Mutating a helical minibinder against cortexillin II

This site on cortexillin II from Oscillospiraceae posed a problem of mixed chemistry. It was mostly helical, with a stretch rich in lysine, arginine and glutamate running into a greasy patch of leucine, valine and methionine. A binder had to cover the nonpolar surface while accommodating the charges next door.

Target sequence: MARPKKPVNYVEELQKIEMQITRHKSSIKELEVQRKKLLEEKKSKEMGMLYEAIQTSGKTVKEVLSTLGT

Starting binder, 81 residues: SMSDREIARLLMRLHIEDFAEGEERDKYKEIVRKNSKEEAAEILLELFFENNPEARELNGDSPRAKRVITEIFKEYIEERQ

All structures here were computed models of the complex, and the binding outcomes were predictions drawn from them, not measurements. The binder supplied most contacts from its first helix, with others from helices 4 and 5. Each trial was compared with the baseline, meaning the best design up to that point.

In trial 1, making Ile69 to Glu and Glu79 to Pro sent predicted binding sharply down. In helix 5, Ile69 had rested against target Leu68, while Glu79 had touched target Leu39 and formed a salt bridge with Lys42. The variant had no reliable placement on the target. A charge beside leucine and a proline within a helix were both plausible causes.

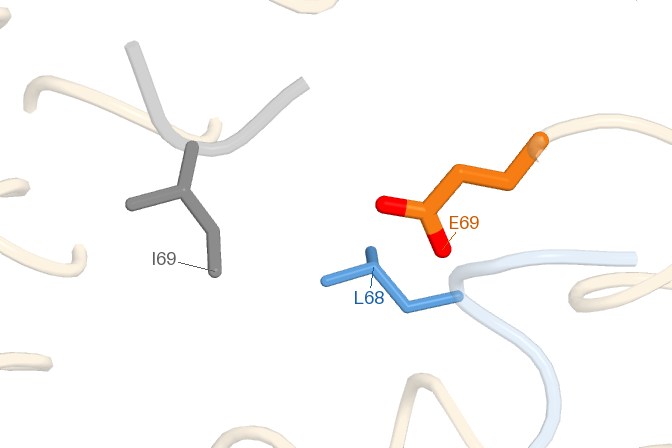
Binder Ile69 to Glu near target Leu68, with the old side chain gray, the new one orange and target residues blue. Each close-up shows one of several predicted models, with close polar atoms joined by dashes; the text follows the consensus of the predictions, so the two can differ.

In trial 2, Ala8 to Val kept predicted binding about steady. Either side chain at this helix 1 position lay against target Val64 and Leu68, suggesting room for a little more bulk. Small contacts came and went elsewhere, and the baseline kept alanine.

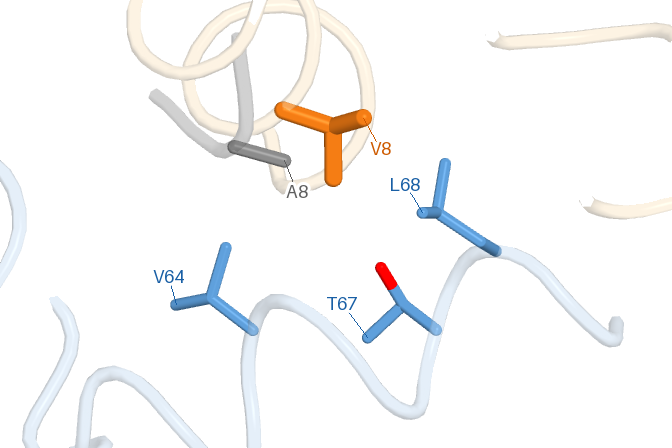
Binder Ala8 to Val, with target Val64, Thr67 and Leu68.

With Val68 to Leu and Ile69 to Thr in trial 3, the target was predicted to be held far more weakly. Both original helix 5 residues had contacted target Leu68, and the variant could not be positioned with confidence. Position 69 had again become more polar, possibly weakening that nonpolar cover, but again it had not changed alone.

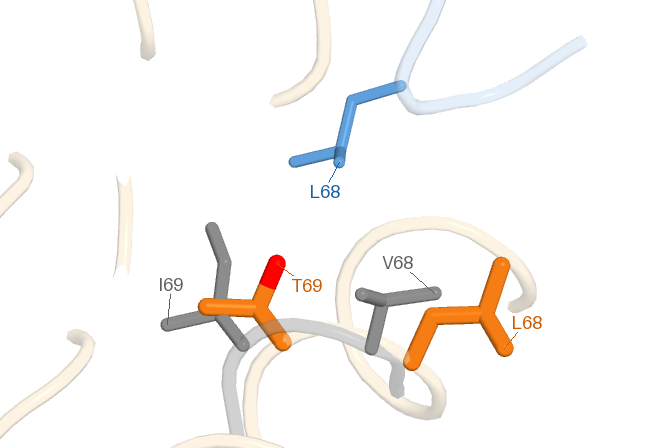
Binder Val68 to Leu and Ile69 to Thr, with target Leu68.

Trial 4 looked at Leu10 to Gln, which improved predicted binding. In helix 1, leucine had pressed against target Glu46 and Leu50, whereas glutamine kept only Leu50. Binder Ile7 gained target Ile54, and binder Glu21 gained Leu39 and a salt bridge to Arg35, though binder Ile69 lost Leu68. A polar amide may have better suited this border between charged and greasy surface. Gln10 joined the baseline.

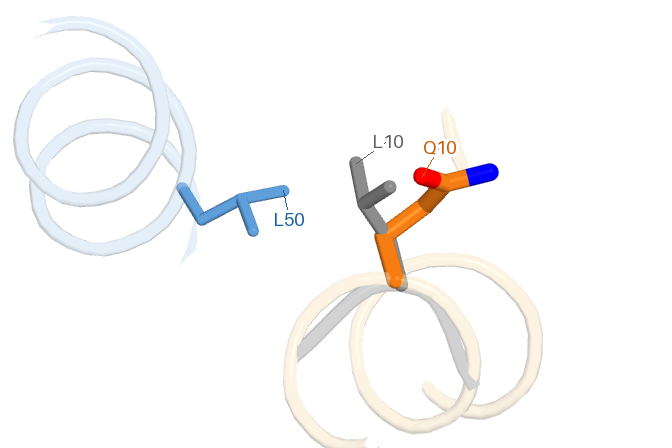
Binder Leu10 to Gln, with target Leu50.

When trial 5 made Leu11 to Gly, predicted binding fell steeply. This helix 1 leucine had nestled among target Leu50, Ile54 and Leu65, and without it no dependable complex emerged. Glycine probably left a hole in the hydrophobic center of the interface and loosened the helix too.

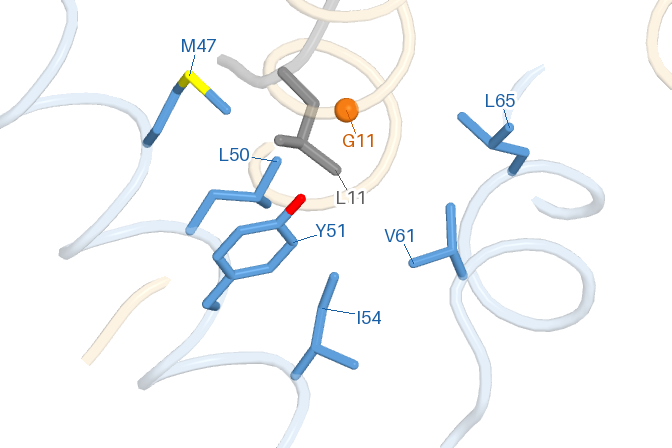
Binder Leu11 to Gly, with target Met47, Leu50, Tyr51, Ile54, Val61 and Leu65.

In trial 6, Leu14 to Val and Asn59 to Leu together raised predicted binding. In helix 1, Leu14 had reached target Glu46, Met47 and Leu50, and the shorter valine retained the first two. In helix 4, position 59 only grazed target Leu65, Leu68 and Gly69, with leucine also brushing Ser66. Binder Arg64 lost its hydrogen bond to the backbone of target Thr70. The contacts offered no clear explanation for the gain, and both mutations were carried forward.

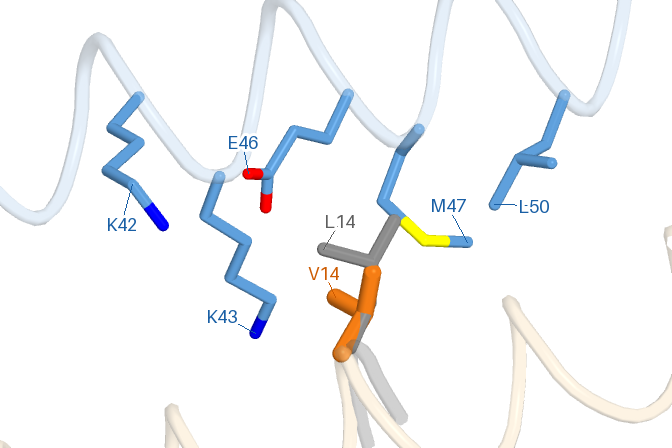
Binder Leu14 to Val, with target Lys42, Lys43, Glu46, Met47 and Leu50.

Were Arg5 to Ala and Arg25 to Met adopted, as in trial 7, the expected hold on the target would be much weaker. Arg5 in helix 1 had hydrogen-bonded to the backbone of target Thr67 and Thr70, and Arg25 in helix 2 had lain against target Arg35 despite their like charges. The variant's position became uncertain. Alanine could not replace those hydrogen bonds, but either mutation might have been responsible.

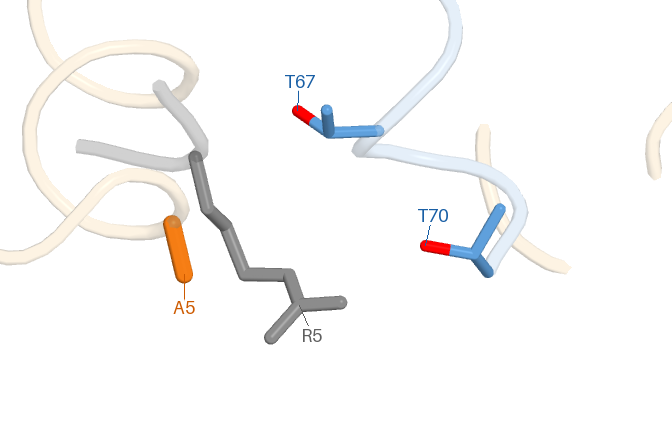
Binder Arg5 to Ala, with target Thr67 and Thr70.

Trial 8 examined Gln10 to Met with Arg25 to Ala, which badly impaired predicted binding. Methionine met target Leu50 just as glutamine had, but alanine lost touch with Arg35. Binder Leu11 also came away from target Met47, Asp18 stopped leaning on target Lys43, and Glu17 lost its salt bridge to target Lys42. Helix 1 seemed less well seated, though neither mutation could be singled out.

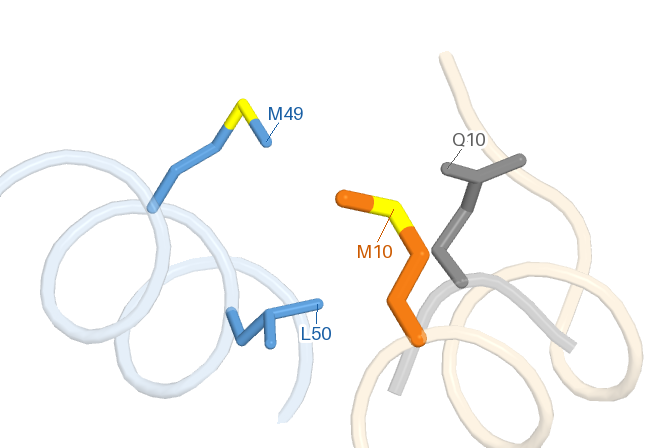
Binder Gln10 to Met, with target Met49 and Leu50.

Making Arg64 to Lys in trial 9 left predicted binding about where it was. Arginine in helix 5 had rested on target Thr70, and lysine did the same while adding a hydrogen bond to its backbone. That bond brought no evident benefit, so arginine stayed.

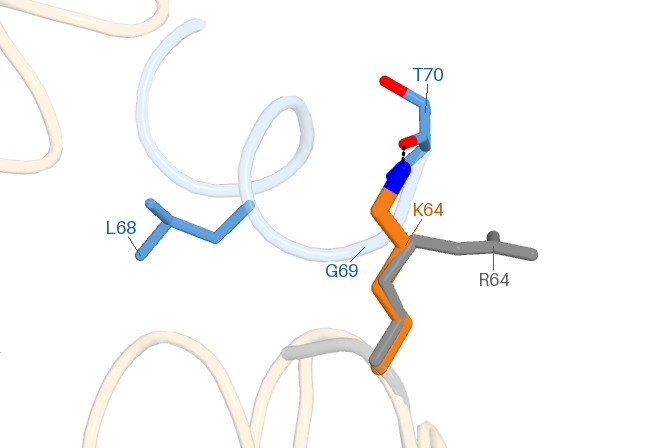
Binder Arg64 to Lys, with target Leu68, Gly69 and Thr70.

In trial 10, Ala55 to Ile held predicted binding level. Neither residue at this helix 4 position made lasting contact with the target, so the extra hydrocarbon presumably had nothing there to cover. The baseline was unchanged.

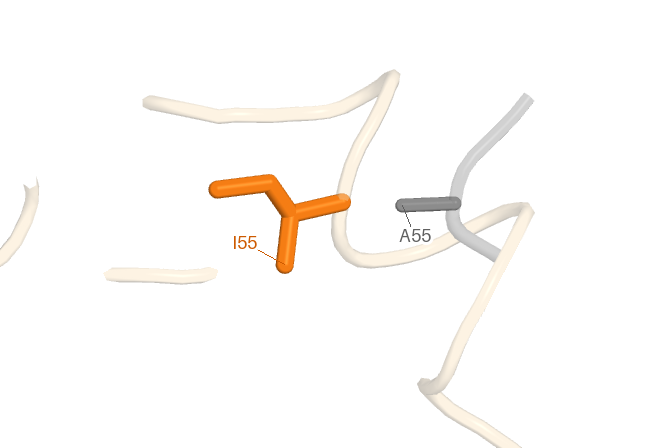
Binder Ala55 to Ile, with no target residue near enough to draw.

With Gln10 to Phe and Pro63 to Glu in trial 11, the target was predicted to be held more weakly. The ring spread across target Glu46, Met49 and Leu50, where glutamine had touched only Leu50. Position 63 in helix 5 stayed clear of the target. Despite gains at binder Val14, Glu21 and Leu59, binder Leu11 lost target Met47, Leu50 and Leu65. The ring may have levered that central leucine away, although an indirect effect of replacing the proline remained possible.

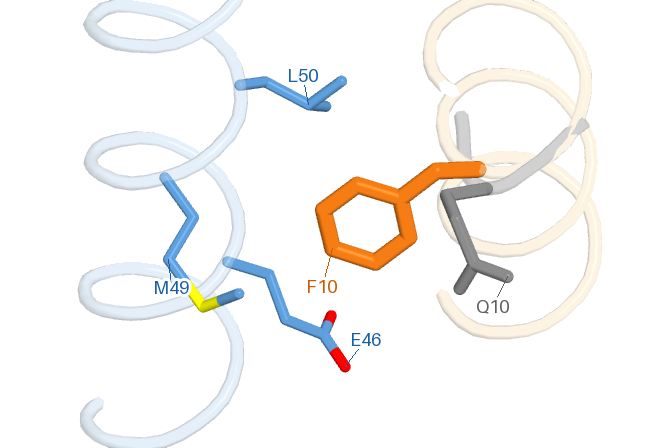
Binder Gln10 to Phe, with target Glu46, Met49 and Leu50.

Trial 12 tested Arg9 to Lys, which hardly moved predicted binding. Both side chains merely skimmed target Leu68 from helix 1, and the positive charge was preserved. Binder Arg64 regained its hydrogen bond to target Thr70, but the mutation was not kept.

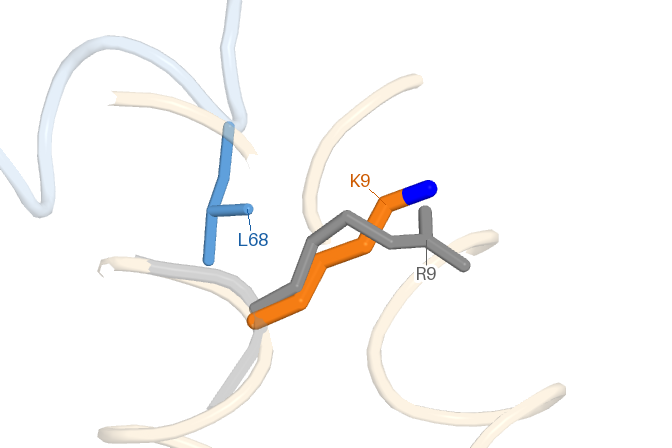
Binder Arg9 to Lys, with target Leu68.

When trial 13 made Arg64 to Glu and Val68 to Tyr, predicted binding stayed put. Glutamate gave up target Thr70 and only brushed Leu68 and Gly69, while tyrosine made firmer contact with target Leu68 than valine had. Either this edge of helix 5 was permissive or the two effects cancelled. Neither mutation was retained.

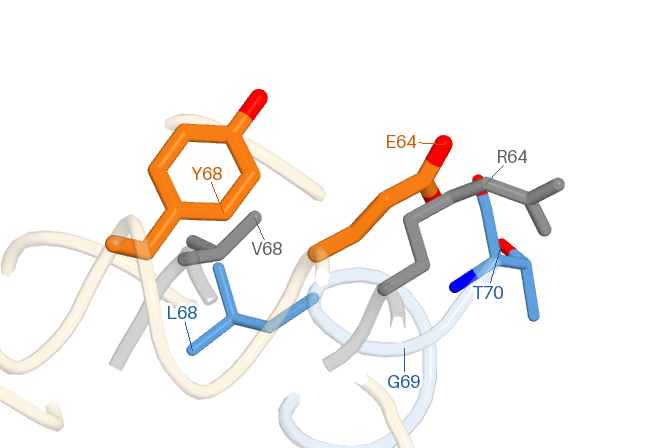
Binder Arg64 to Glu and Val68 to Tyr, with target Leu68, Gly69 and Thr70.

In trial 14, Met12 to Pro greatly lowered predicted binding. Methionine had covered target Leu68, and the variant yielded no trustworthy binding arrangement. Proline lacks the backbone NH that a helix needs, so distortion of helix 1 may have mattered as much as the missing side chain.

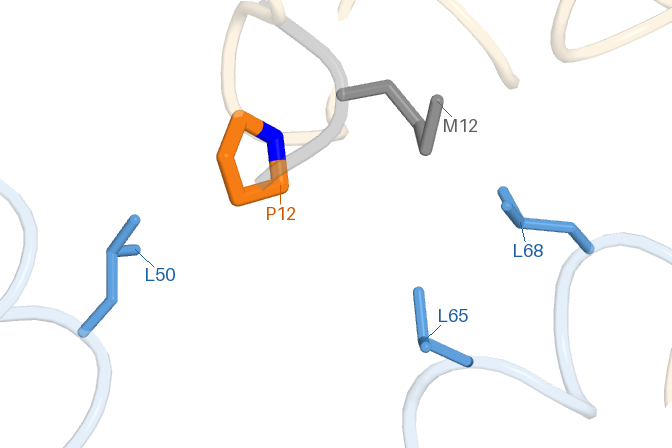
Binder Met12 to Pro, with target Leu50, Leu65 and Leu68.

Were Val14 to Asn adopted, as in trial 15, the modelled grip on the target would be far weaker. Valine had sat against target Glu46 and Met47, whereas the asparagine variant could not be placed reliably. Since leucine had also been accommodated here, the likely trouble was burying a polar amide, perhaps compounded by asparagine's poor helix propensity.

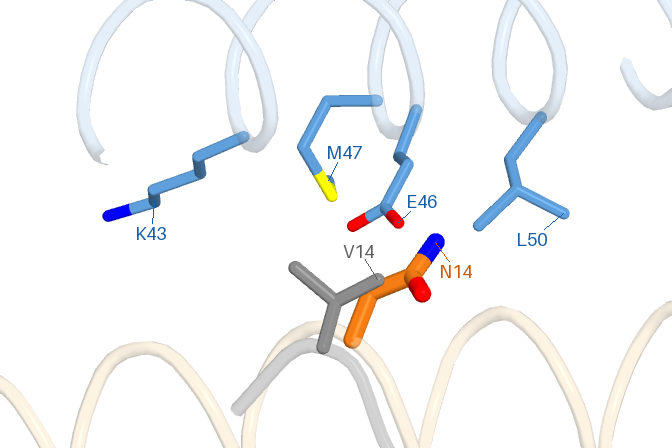
Binder Val14 to Asn, with target Lys43, Glu46, Met47 and Leu50.

Trial 16 looked at Leu59 to Asn with Arg64 to Lys, which made little difference to predicted binding. Position 59 remained at the fringe of target Leu65, Leu68 and Gly69, and lysine again hydrogen-bonded to target Thr70. Because Arg64 to Lys alone had been neutral, restoring asparagine apparently cost little, pointing to Val14 as the likelier source of the gain in trial 6. The baseline stood.

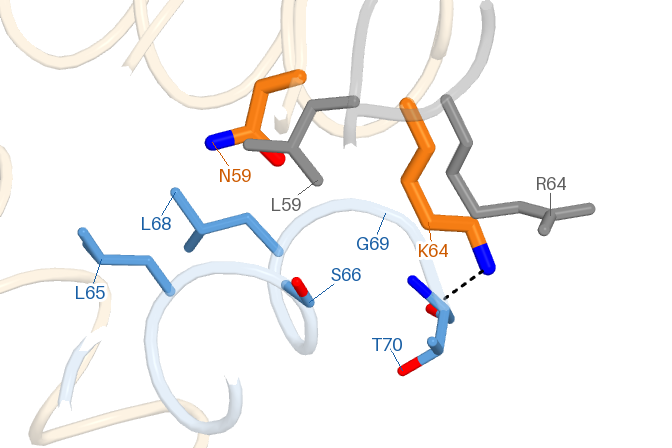
Binder Leu59 to Asn and Arg64 to Lys, with target Leu65, Ser66, Leu68, Gly69 and Thr70.

Making Arg25 to Glu in trial 17 brought predicted binding down. An acid might have been expected to pair with target Arg35, but it made no stable target contact. Binder Glu21 lost its backbone hydrogen bond to Arg35 and gained a salt bridge to target Lys43, while binder Glu17 lost its bridge to Lys42 and Asp18 its packing against Lys43. Arginine's long side chain may have steadied this end of the interface despite the repulsion, which would also fit trials 7 and 8.

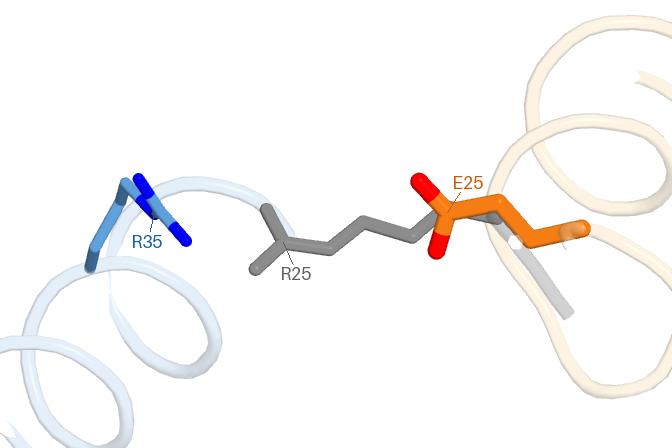
Binder Arg25 to Glu, with target Arg35.

The best design overall was the one from trial 6, carrying Leu10 to Gln, Leu14 to Val and Asn59 to Leu. Its interface was modelled with confidence, and its predicted binding was far better than that of the starting design.

Final binder: SMSDREIARQLMRVHIEDFAEGEERDKYKEIVRKNSKEEAAEILLELFFENNPEARELLGDSPRAKRVITEIFKEYIEERQ

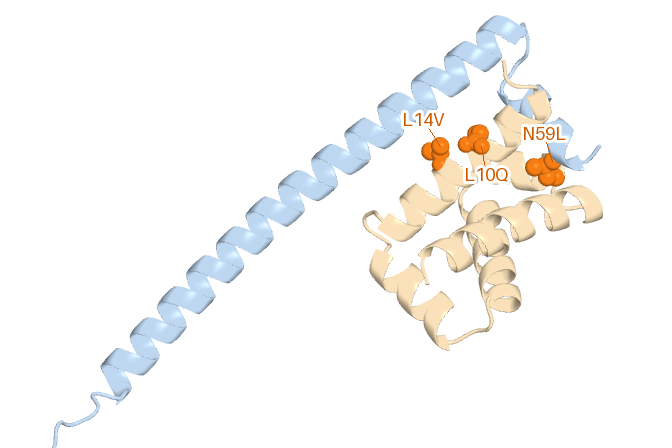
The final complex, with the target pale blue, the binder pale orange and side chains that differ from the start as orange spheres.

Overall, the predictions favored an unbroken first helix with a nonpolar face. Binder Leu11 sat at its center on target Met47, Leu50 and Leu65, supported by Ile7, a small residue at 8, and Met12, with Ala65 and Ile69 helping to cover target Leu68. Position 14 suited a compact hydrophobic side chain, and position 10 did best with polar glutamine.

Around that core, the models kept binder Arg5 on the target's terminal backbone, and the binder's acids Asp4, Glu17, Asp18, Glu21 and Glu23 opposite target Lys59, Lys42, Lys43, Arg35 and Lys36, respectively, although none of these was tested alone. They preferred arginine at binder position 25, while positions 9, 55, 59 and 64 tolerated the changes tried. The predictions argued against glycine at 11, proline at 12, asparagine at 14 and glutamate at 25, and, more tentatively because those mutations came in pairs, against large greasy residues at 10 or polar ones at 69.